Interviewer: The target is large ribosomal subunit protein uL23 from Trueperaceae: MNPHDILLRPVLSEKAVNIIGAGKYSFFVHPHANRSQVKTAVERVFNVDVTKINMQNVRSKEKRLGKYVGRTPKRKKAIVTLAEGQRIQQLEGLT

The starting nanobody, numbered sequentially along its chain, is: EVQLVESGGGLVQAGGSLRLSCVASGITISDRLLAWYRQPPGNERDWVATIVGDSTKYADSVKGRFTVSRDNAKNTLYLQMNSLEPEDTATYYCWDFILNIWGQGTLVTVSS

Backbone model:
């Protein structure tokens, strides 16, 4: 699985944006991605050094539409911490 | 190979309008985060607008004048620029988040 299949999109919630100042960037990633794959993908795509990664599975939620019940898709988030002084400036402008 | 190719730039008088295009190849642009940036002469590249899904955001300097959109059938990102001002003069670039790639840019010159 190449790096470009790992990163899906940045997480742009208020909480995720607020921690950018602390060098922490949040991404939705492929559900099967592991910590090492995410580290490699971010480092290669943005030419940065990742010092820490926190992974979390985003819970699939039950969704009701009349008598039919479905679920939201599974998602996985990664919060990456960059080395001191490194930034992904493109993501800072998106707020 | 993935490419973004901007077009539609040119010379326009203040108050005029232009529509920029960014044609993508090698990727499907639906559901992707795409953005427009611009680089005024002698300055750094500045963010202009972002689109992800149906959500759009704009820099304060262009809000109300510029509209970002996409046509998934043509695999093309657009920037409609209205009420152009001389300070909008710049090379305009489209950007793809996943690949962190840029197009070659298209020059917009706004004369008074």
């Amino acid at each position: 699985m190449n790096p470009h299949d790992i990163l899906l999109r940045p997480v742009l919630s208020e909480k995720a944006v607020n921690i950018i100042g602390a060098g922490k960037y949040s991404f939705f990633v492929h559900p099967h991605a592991n910590r090492s794959q995410v580290k490699t993908a971010v480092e290669r795509v943005f030419n940065v050094d990742v010092t820490k990664i926190n992974m979390q599975n985003v819970r699939s939620k039950e969704k009701r539409l009349g008598k039919y019940v479905g679920r939201t898709p599974k998602r996985k988030k990664a919060i990456v911490t960059l080395a001191e002084g490194q930034r992904i400036q493109q993501l800072e402008g998106l707020t | 190979e993935v490419q973004l190719v901007e077009s539609g730039g040119g010379l326009v008088q203040a108050g005029g309008s232009l529509r920029l295009s960014c044609v993508a190849s090698g990727i499907t642009i639906s559901d992707r985060l795409l953005a427009w940036y611009r680089q005024p002469p002698g300055n750094e590249r500045d963010w202009v607008a972002t689109i992800v899904g149906d959500s759009t955001k704009y820099a304060d300097s262009v809000k109300g004048r510029f509209t970002v959109s996409r046509d998934n059938a043509k695999n093309t990102l657009y920037l409609q620029m209205n009420s152009l001002e001389p300070e909008d003069t710049a090379t305009y670039y489209c950007w793809d988040f996943i690949l962190n790639i840029w197009g070659q840019g298209t020059l917009v010159t706004v004369s008074s």

Designer: All structures and outcomes here are computed predictions, and none has been tested experimentally.

Interviewer: What does L99H do in the binder's CDR3 loop?

Designer: Predicted binding is about the same. The starting design has no reliable placement on the target, so there are no Leu99 contacts to compare. His99 rests against target His4, but that brings no clear gain, and the start remains the running best.

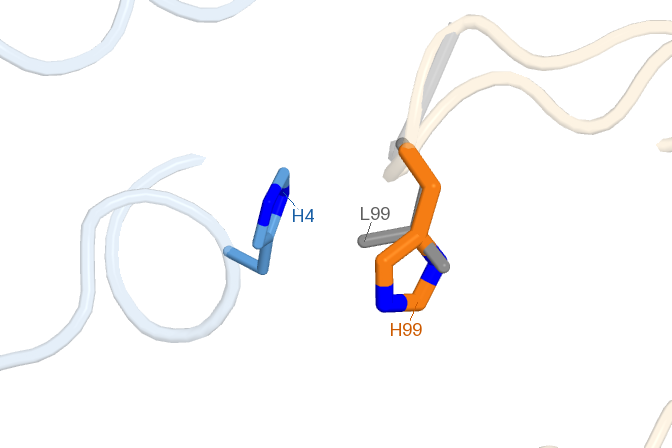
L99H is shown beside target His4, with the old side chain gray, the new one orange and target residues blue. In every panel, a dashed line is a polar contact in that particular model; some don't hold up in repeat predictions, and the text doesn't count them.

Interviewer: And F97L+N100S, in the same loop?

Designer: The pair ranks worse. It trades an aromatic ring for a smaller aliphatic group and an amide for a short hydroxyl. Neither design docks convincingly, so contacts cannot explain the drop.

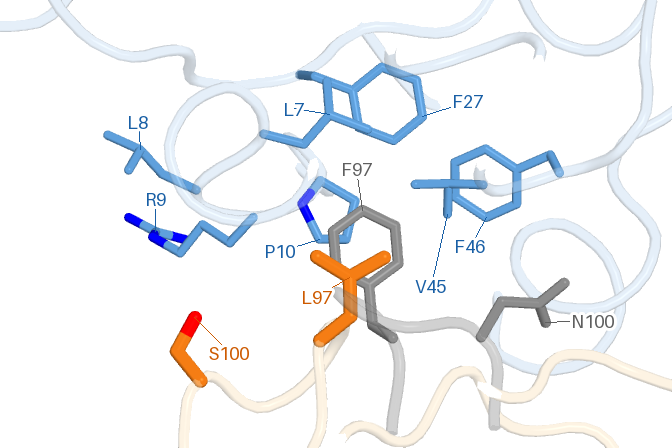
F97L+N100S is shown with target Leu7 through Pro10, Phe27, Val45 and Phe46.

Interviewer: What about N100M alone?

Designer: It is predicted to bind more weakly. Methionine replaces the binder's polar amide with a longer, flexible, nonpolar chain. The placement stays uncertain, leaving no particular contact to blame.

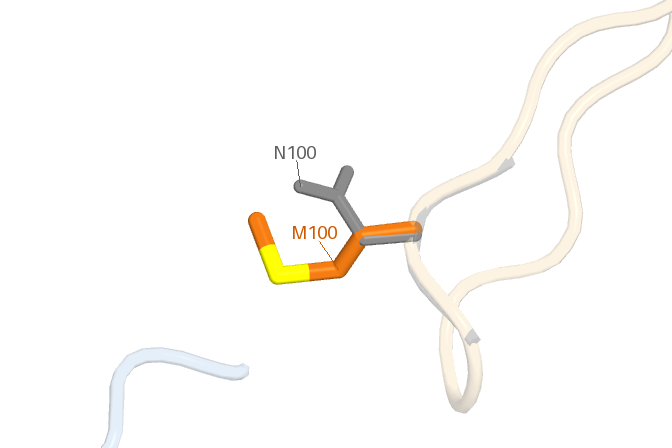
N100M is shown with the old binder laid onto the new pose and no target residue near enough to draw.

Interviewer: How does a ring fare there, with N100F?

Designer: That is also a poorer predicted binder, again without a dependable pose. Two hydrophobic replacements have now done worse than binder Asn100, which suggests its modest size or hydrogen bonding is useful.

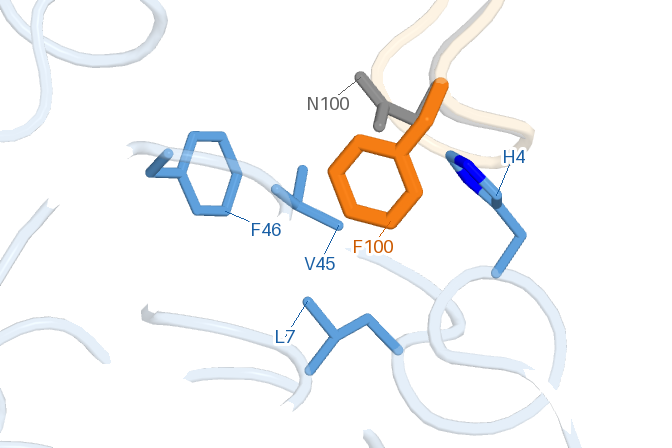
N100F is shown with target His4, Leu7, Val45 and Phe46, the old binder laid onto the new pose.

Interviewer: The next round is I98G. What happens?

Designer: The predicted effect is positive, and I98G becomes the running best. The binder now has a defined placement, with Gly98 just grazing target Leu7 and Val45. So little contact is unlikely to supply the gain directly. Removing the branched side chain may make room, or let CDR3 bend so that its neighbors can reach the target.

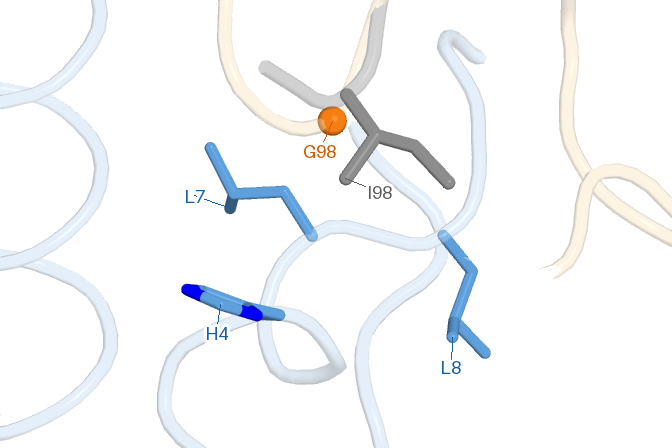
I98G is shown with target His4, Leu7 and Leu8.

Interviewer: On that design, what does R32W+G98P do?

Designer: It is predicted to impair binding. Binder Arg32, in CDR1, forms a salt bridge with target Asp5, which tryptophan cannot reproduce. Proline meanwhile restricts the backbone where glycine allows freedom. The pose becomes uncertain, and either mutation could be responsible.

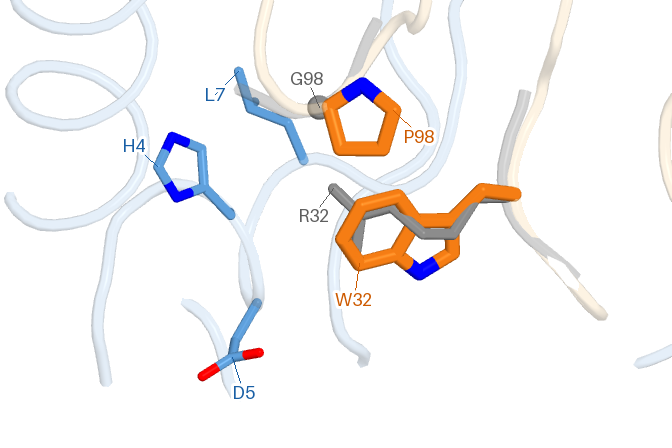
R32W+G98P is shown with target His4, Asp5 and Leu7.

Interviewer: How about L33Y+G98F?

Designer: It ranks far worse, with no reliable placement. In the running best, CDR1's Leu33 lies against target Arg9 and Pro10, while Gly98 only brushes the surface. Large rings at both positions could crowd the interface, though their effects cannot be separated.

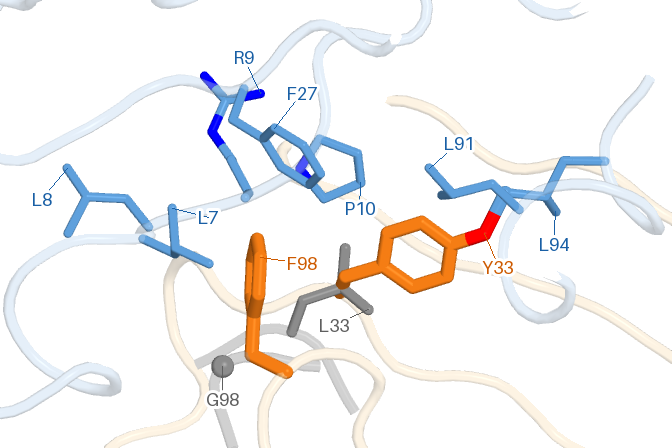
L33Y+G98F is shown with target Leu7 through Pro10, Phe27, Leu91 and Leu94.

Interviewer: What comes of introducing charges with F97D+G98R?

Designer: The predicted effect is strongly negative. Binder Phe97 nestles among target Leu7, Leu8, Arg9, Pro10, Phe27, Phe46 and Leu91, a mostly hydrophobic patch. Aspartate would bring a charge that is costly to bury there, and Arg98 adds a long chain next door. Either could explain why the variant no longer docks clearly.

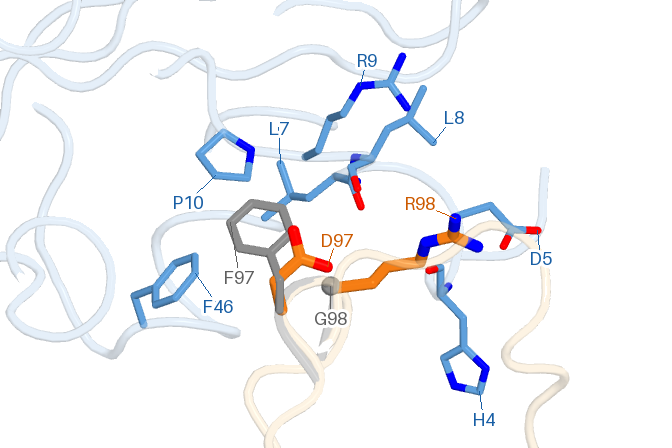
F97D+G98R is laid onto the earlier design's pose, with target His4, Asp5, Leu7 through Pro10 and Phe46.

Interviewer: And F97W+N100G?

Designer: This variant is predicted to bind much more weakly and has no settled pose. Tryptophan is aromatic but may be too large for the space binder Phe97 fills. Glycine also removes the side chain of Asn100, a residue that hydrogen-bonds to target Gln90 and the Val45 backbone while leaning on Val45 and Phe46. Both mutations are plausible causes.

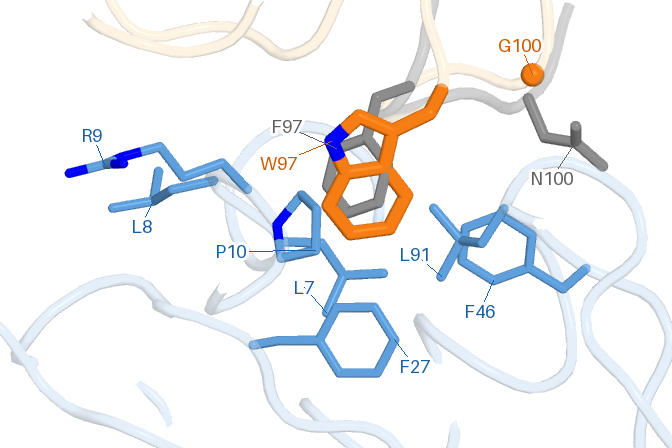
F97W+N100G is shown with target Leu7 through Pro10, Phe27, Phe46 and Leu91.

Interviewer: What does L33D+T50R give?

Designer: A much poorer predicted binder, with no dependable placement. Binder Leu33 gives up its nonpolar packing on target Arg9 and Pro10. Thr50, in CDR2, only skims target Leu94, an unpromising partner for a long, charged arginine. Although Asp33 might seem a match for Arg9, this pair shows no benefit from it.

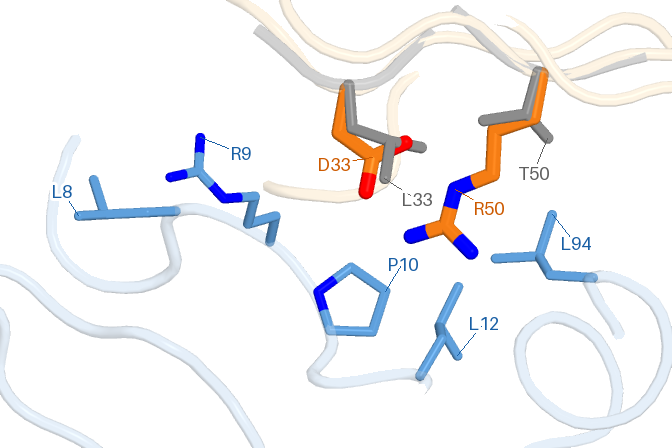
L33D+T50R is laid onto the earlier design's pose, with target Leu8, Arg9, Pro10, Leu12 and Leu94.

Interviewer: How does F97W+G98A compare?

Designer: It ranks worse, and the pose is again uncertain. The ring in the target's hydrophobic patch grows, and binder position 98 gains a methyl group near target Leu7 and Val45. Both variants containing Trp97 have now fallen behind, which fits a size limit, but neither tests it alone.

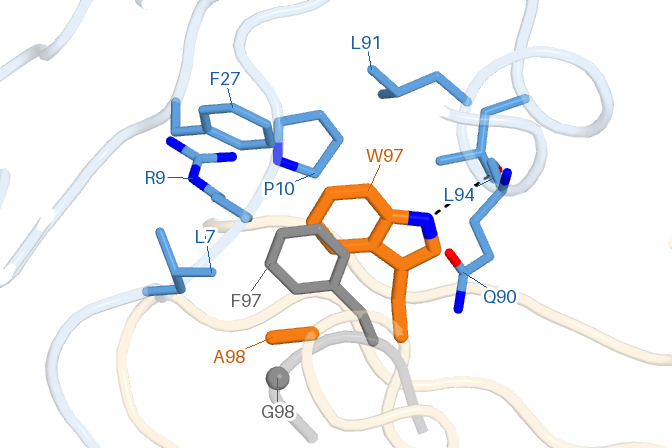
F97W+G98A is shown with target Leu7, Arg9, Pro10, Phe27, Gln90, Leu91 and Leu94.

Interviewer: What about L99I+N100I?

Designer: It is predicted to impair binding severely. Binder Leu99 rests on target His4, and Asn100 donates or accepts hydrogen bonds at target Val45 and Gln90. Isoleucine's side chain cannot make those bonds, and two adjacent beta-branched residues may constrain the loop. No convincing pose remains, so I98G alone is still the running best.

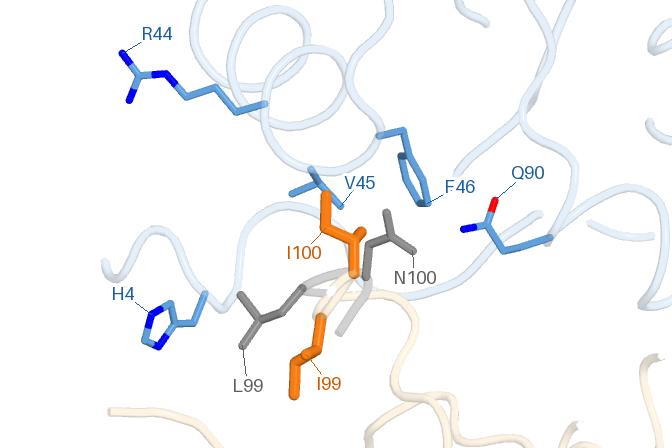
L99I+N100I is laid onto the earlier design's pose, with target His4, Arg44, Val45, Phe46 and Gln90.

Interviewer: What happens with L33H+L99S?

Designer: The design is predicted to bind much more tightly and becomes the running best. Binder His33 keeps leucine's contacts with target Arg9 and Pro10, reaches Leu94, and forms a backbone-to-backbone hydrogen bond with Leu8, on a target strand. Ser99 touches target His4, as Leu99 does.

The whole binder also shifts. Its Val2 and Ile27 meet target His4, and its Thr28 backbone hydrogen-bonds to target Asp5. In exchange, framework Tyr37 loses its bond to the target Gln90 backbone, and Trp47 leaves target Gly93 and Leu94. The gain may come from this new seating of CDR1, but neither mutation can claim it alone.

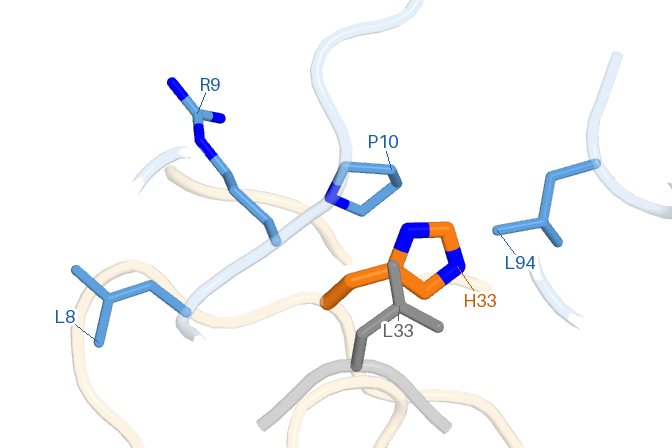
The L33H mutation is shown with target Leu8, Arg9, Pro10 and Leu94.

Interviewer: From there, what does D31N+K57N do?

Designer: It ranks far worse and loses its defined placement. Binder Asp31, in CDR1, forms salt bridges with target Arg9 and Arg75, and asparagine removes the charge they need. Lys57, in CDR2, has no consistent target contact, so suspicion falls on position 31.

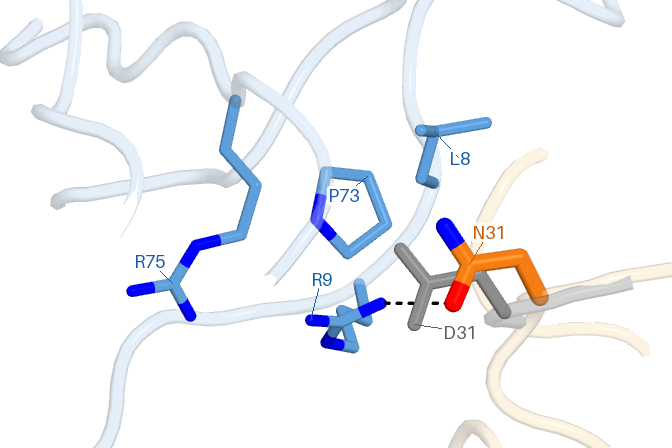
The D31N mutation is shown with target Leu8, Arg9, Pro73 and Arg75.

Interviewer: And D31N by itself?

Designer: The predicted effect is again strongly negative, with no reliable pose, so this mutation is enough to cause a large drop. Asparagine is nearly the same size as aspartate and can still hydrogen-bond. That points to the negative charge as what suits the target's two arginines.

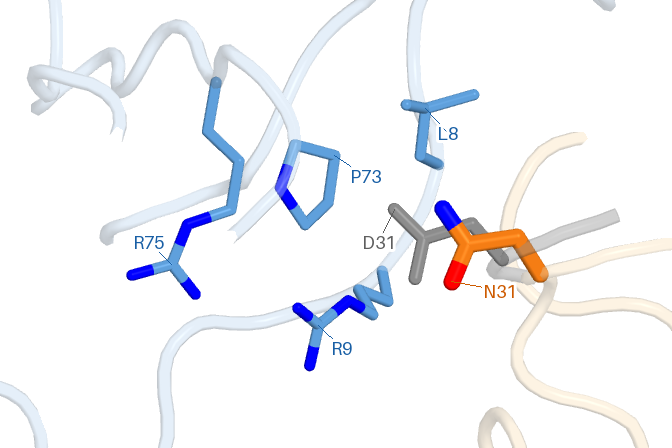
D31N is shown with target Leu8, Arg9, Pro73 and Arg75.

Interviewer: What does H33Y change?

Designer: It makes a poorer predicted binder. Tyr33 keeps the backbone bond to target Leu8 and the packing on Arg9, Pro10 and Leu94. The losses lie elsewhere: binder Thr28 drops its bond to target Asp5, binder Arg32 leaves Leu8, and binder Phe97 leaves Gln90. The larger ring may nudge the binder out of position even while its own contacts survive. His33 stays.

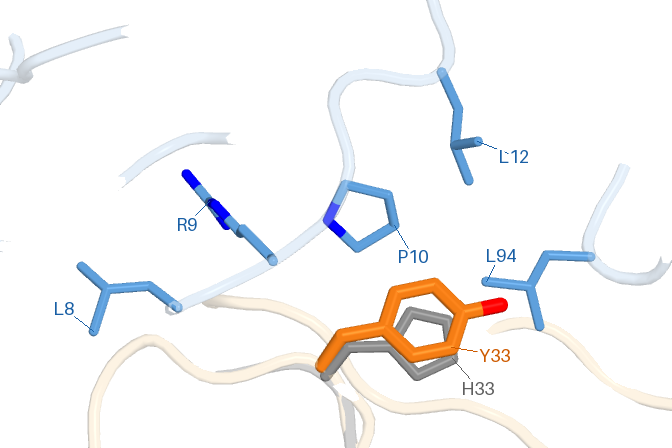
H33Y is shown with target Leu8, Arg9, Pro10, Leu12 and Leu94.

Interviewer: How does V52D+K57N fare?

Designer: It ranks far better and takes over as the running best. In CDR2, Val52 simply lies against target Arg9, whereas Asp52 keeps that contact and adds a salt bridge. Binder Asp31 also gains a backbone hydrogen bond to Arg9, which now sits between two acids. Position 57 has no steady target contact before or after. The new salt bridge is the likelier explanation, although V52D is not tested alone and removing lysine's positive charge could contribute.

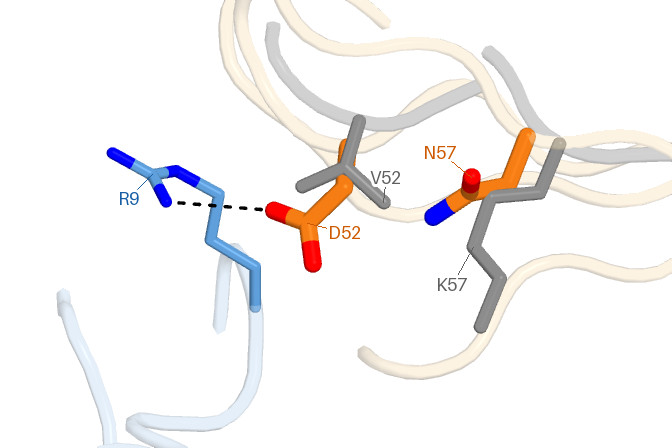
V52D+K57N is shown with target Arg9.

Interviewer: And T28N+R32I?

Designer: That variant is predicted to bind far more weakly. In the running best, binder Thr28 bonds through its backbone to target Asp5. Binder Arg32 forms a salt bridge with Asp5, hydrogen-bonds to the backbones of target His4 and Leu7, and rests on Leu8. Neither replacement holds a steady contact, and binder Val2, Gly26 and Ile27 also let go of target Asn2 and His4.

Binder Tyr37, Trp47 and Phe97 pick up contacts with target Gln90, Leu94 and Leu7, respectively, but these apparently do not compensate. Losing arginine's polar network is a plausible cause, though the two mutations are not separated.

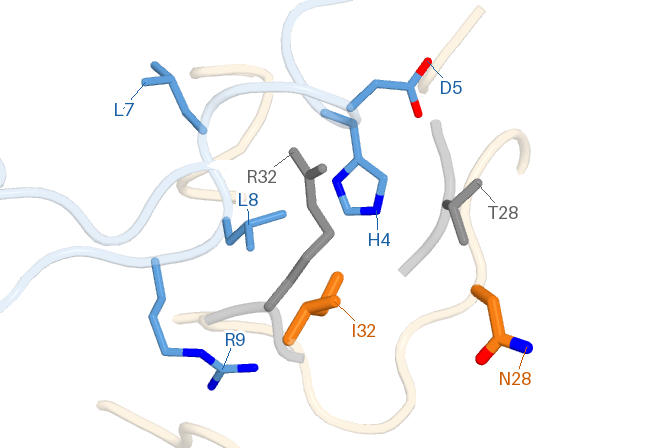
T28N+R32I is shown with target His4, Asp5, Leu7, Leu8 and Arg9.

Interviewer: Which design comes out best overall?

Designer: The one carrying L33H+V52D+K57N+I98G+L99S. It ranks far better than the start and has a confidently modelled interface.

Its sequence is: EVQLVESGGGLVQAGGSLRLSCVASGITISDRHLAWYRQPPGNERDWVATIDGDSTNYADSVKGRFTVSRDNAKNTLYLQMNSLEPEDTATYYCWDFGSNIWGQGTLVTVSS

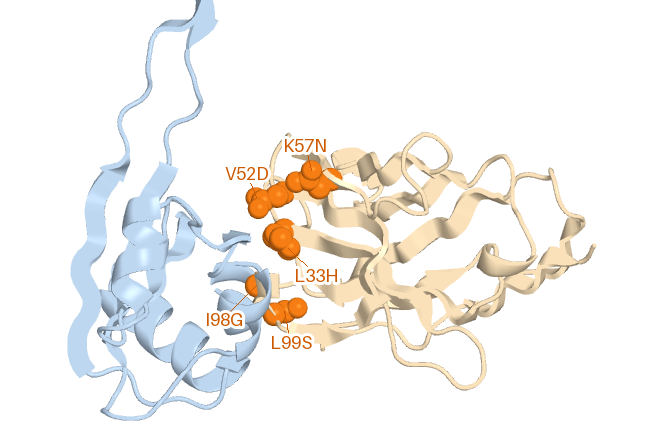
The final complex is shown with the target pale blue, the binder pale orange and the side chains that differ from the start as orange spheres.

Interviewer: What does this target want from a binder?

Designer: The predictions favor matched charges around a hydrophobic center. Target Arg9 is met by binder Asp31 and Asp52, with the clearest evidence for the charge at 31. Target Asp5 is met by binder Arg32, while binder residues 26 to 28 lie along target Asn2, His4 and Asp5. At binder position 33, histidine does better than tyrosine beside the target's Leu8 strand.

In CDR3, Phe97 fills the patch formed by target Arg9, Pro10, Phe27, Phe46, Leu91 and Leu94. The favored loop continues with glycine at 98, serine at 99 against target His4, and asparagine at 100 against target Phe46 and Gln90.

The predictions argue against neutralizing binder Asp31 or making position 100 hydrophobic. They also discourage replacing Arg32 or Phe97 and putting a side chain back at 98, though much of that evidence comes from paired mutations.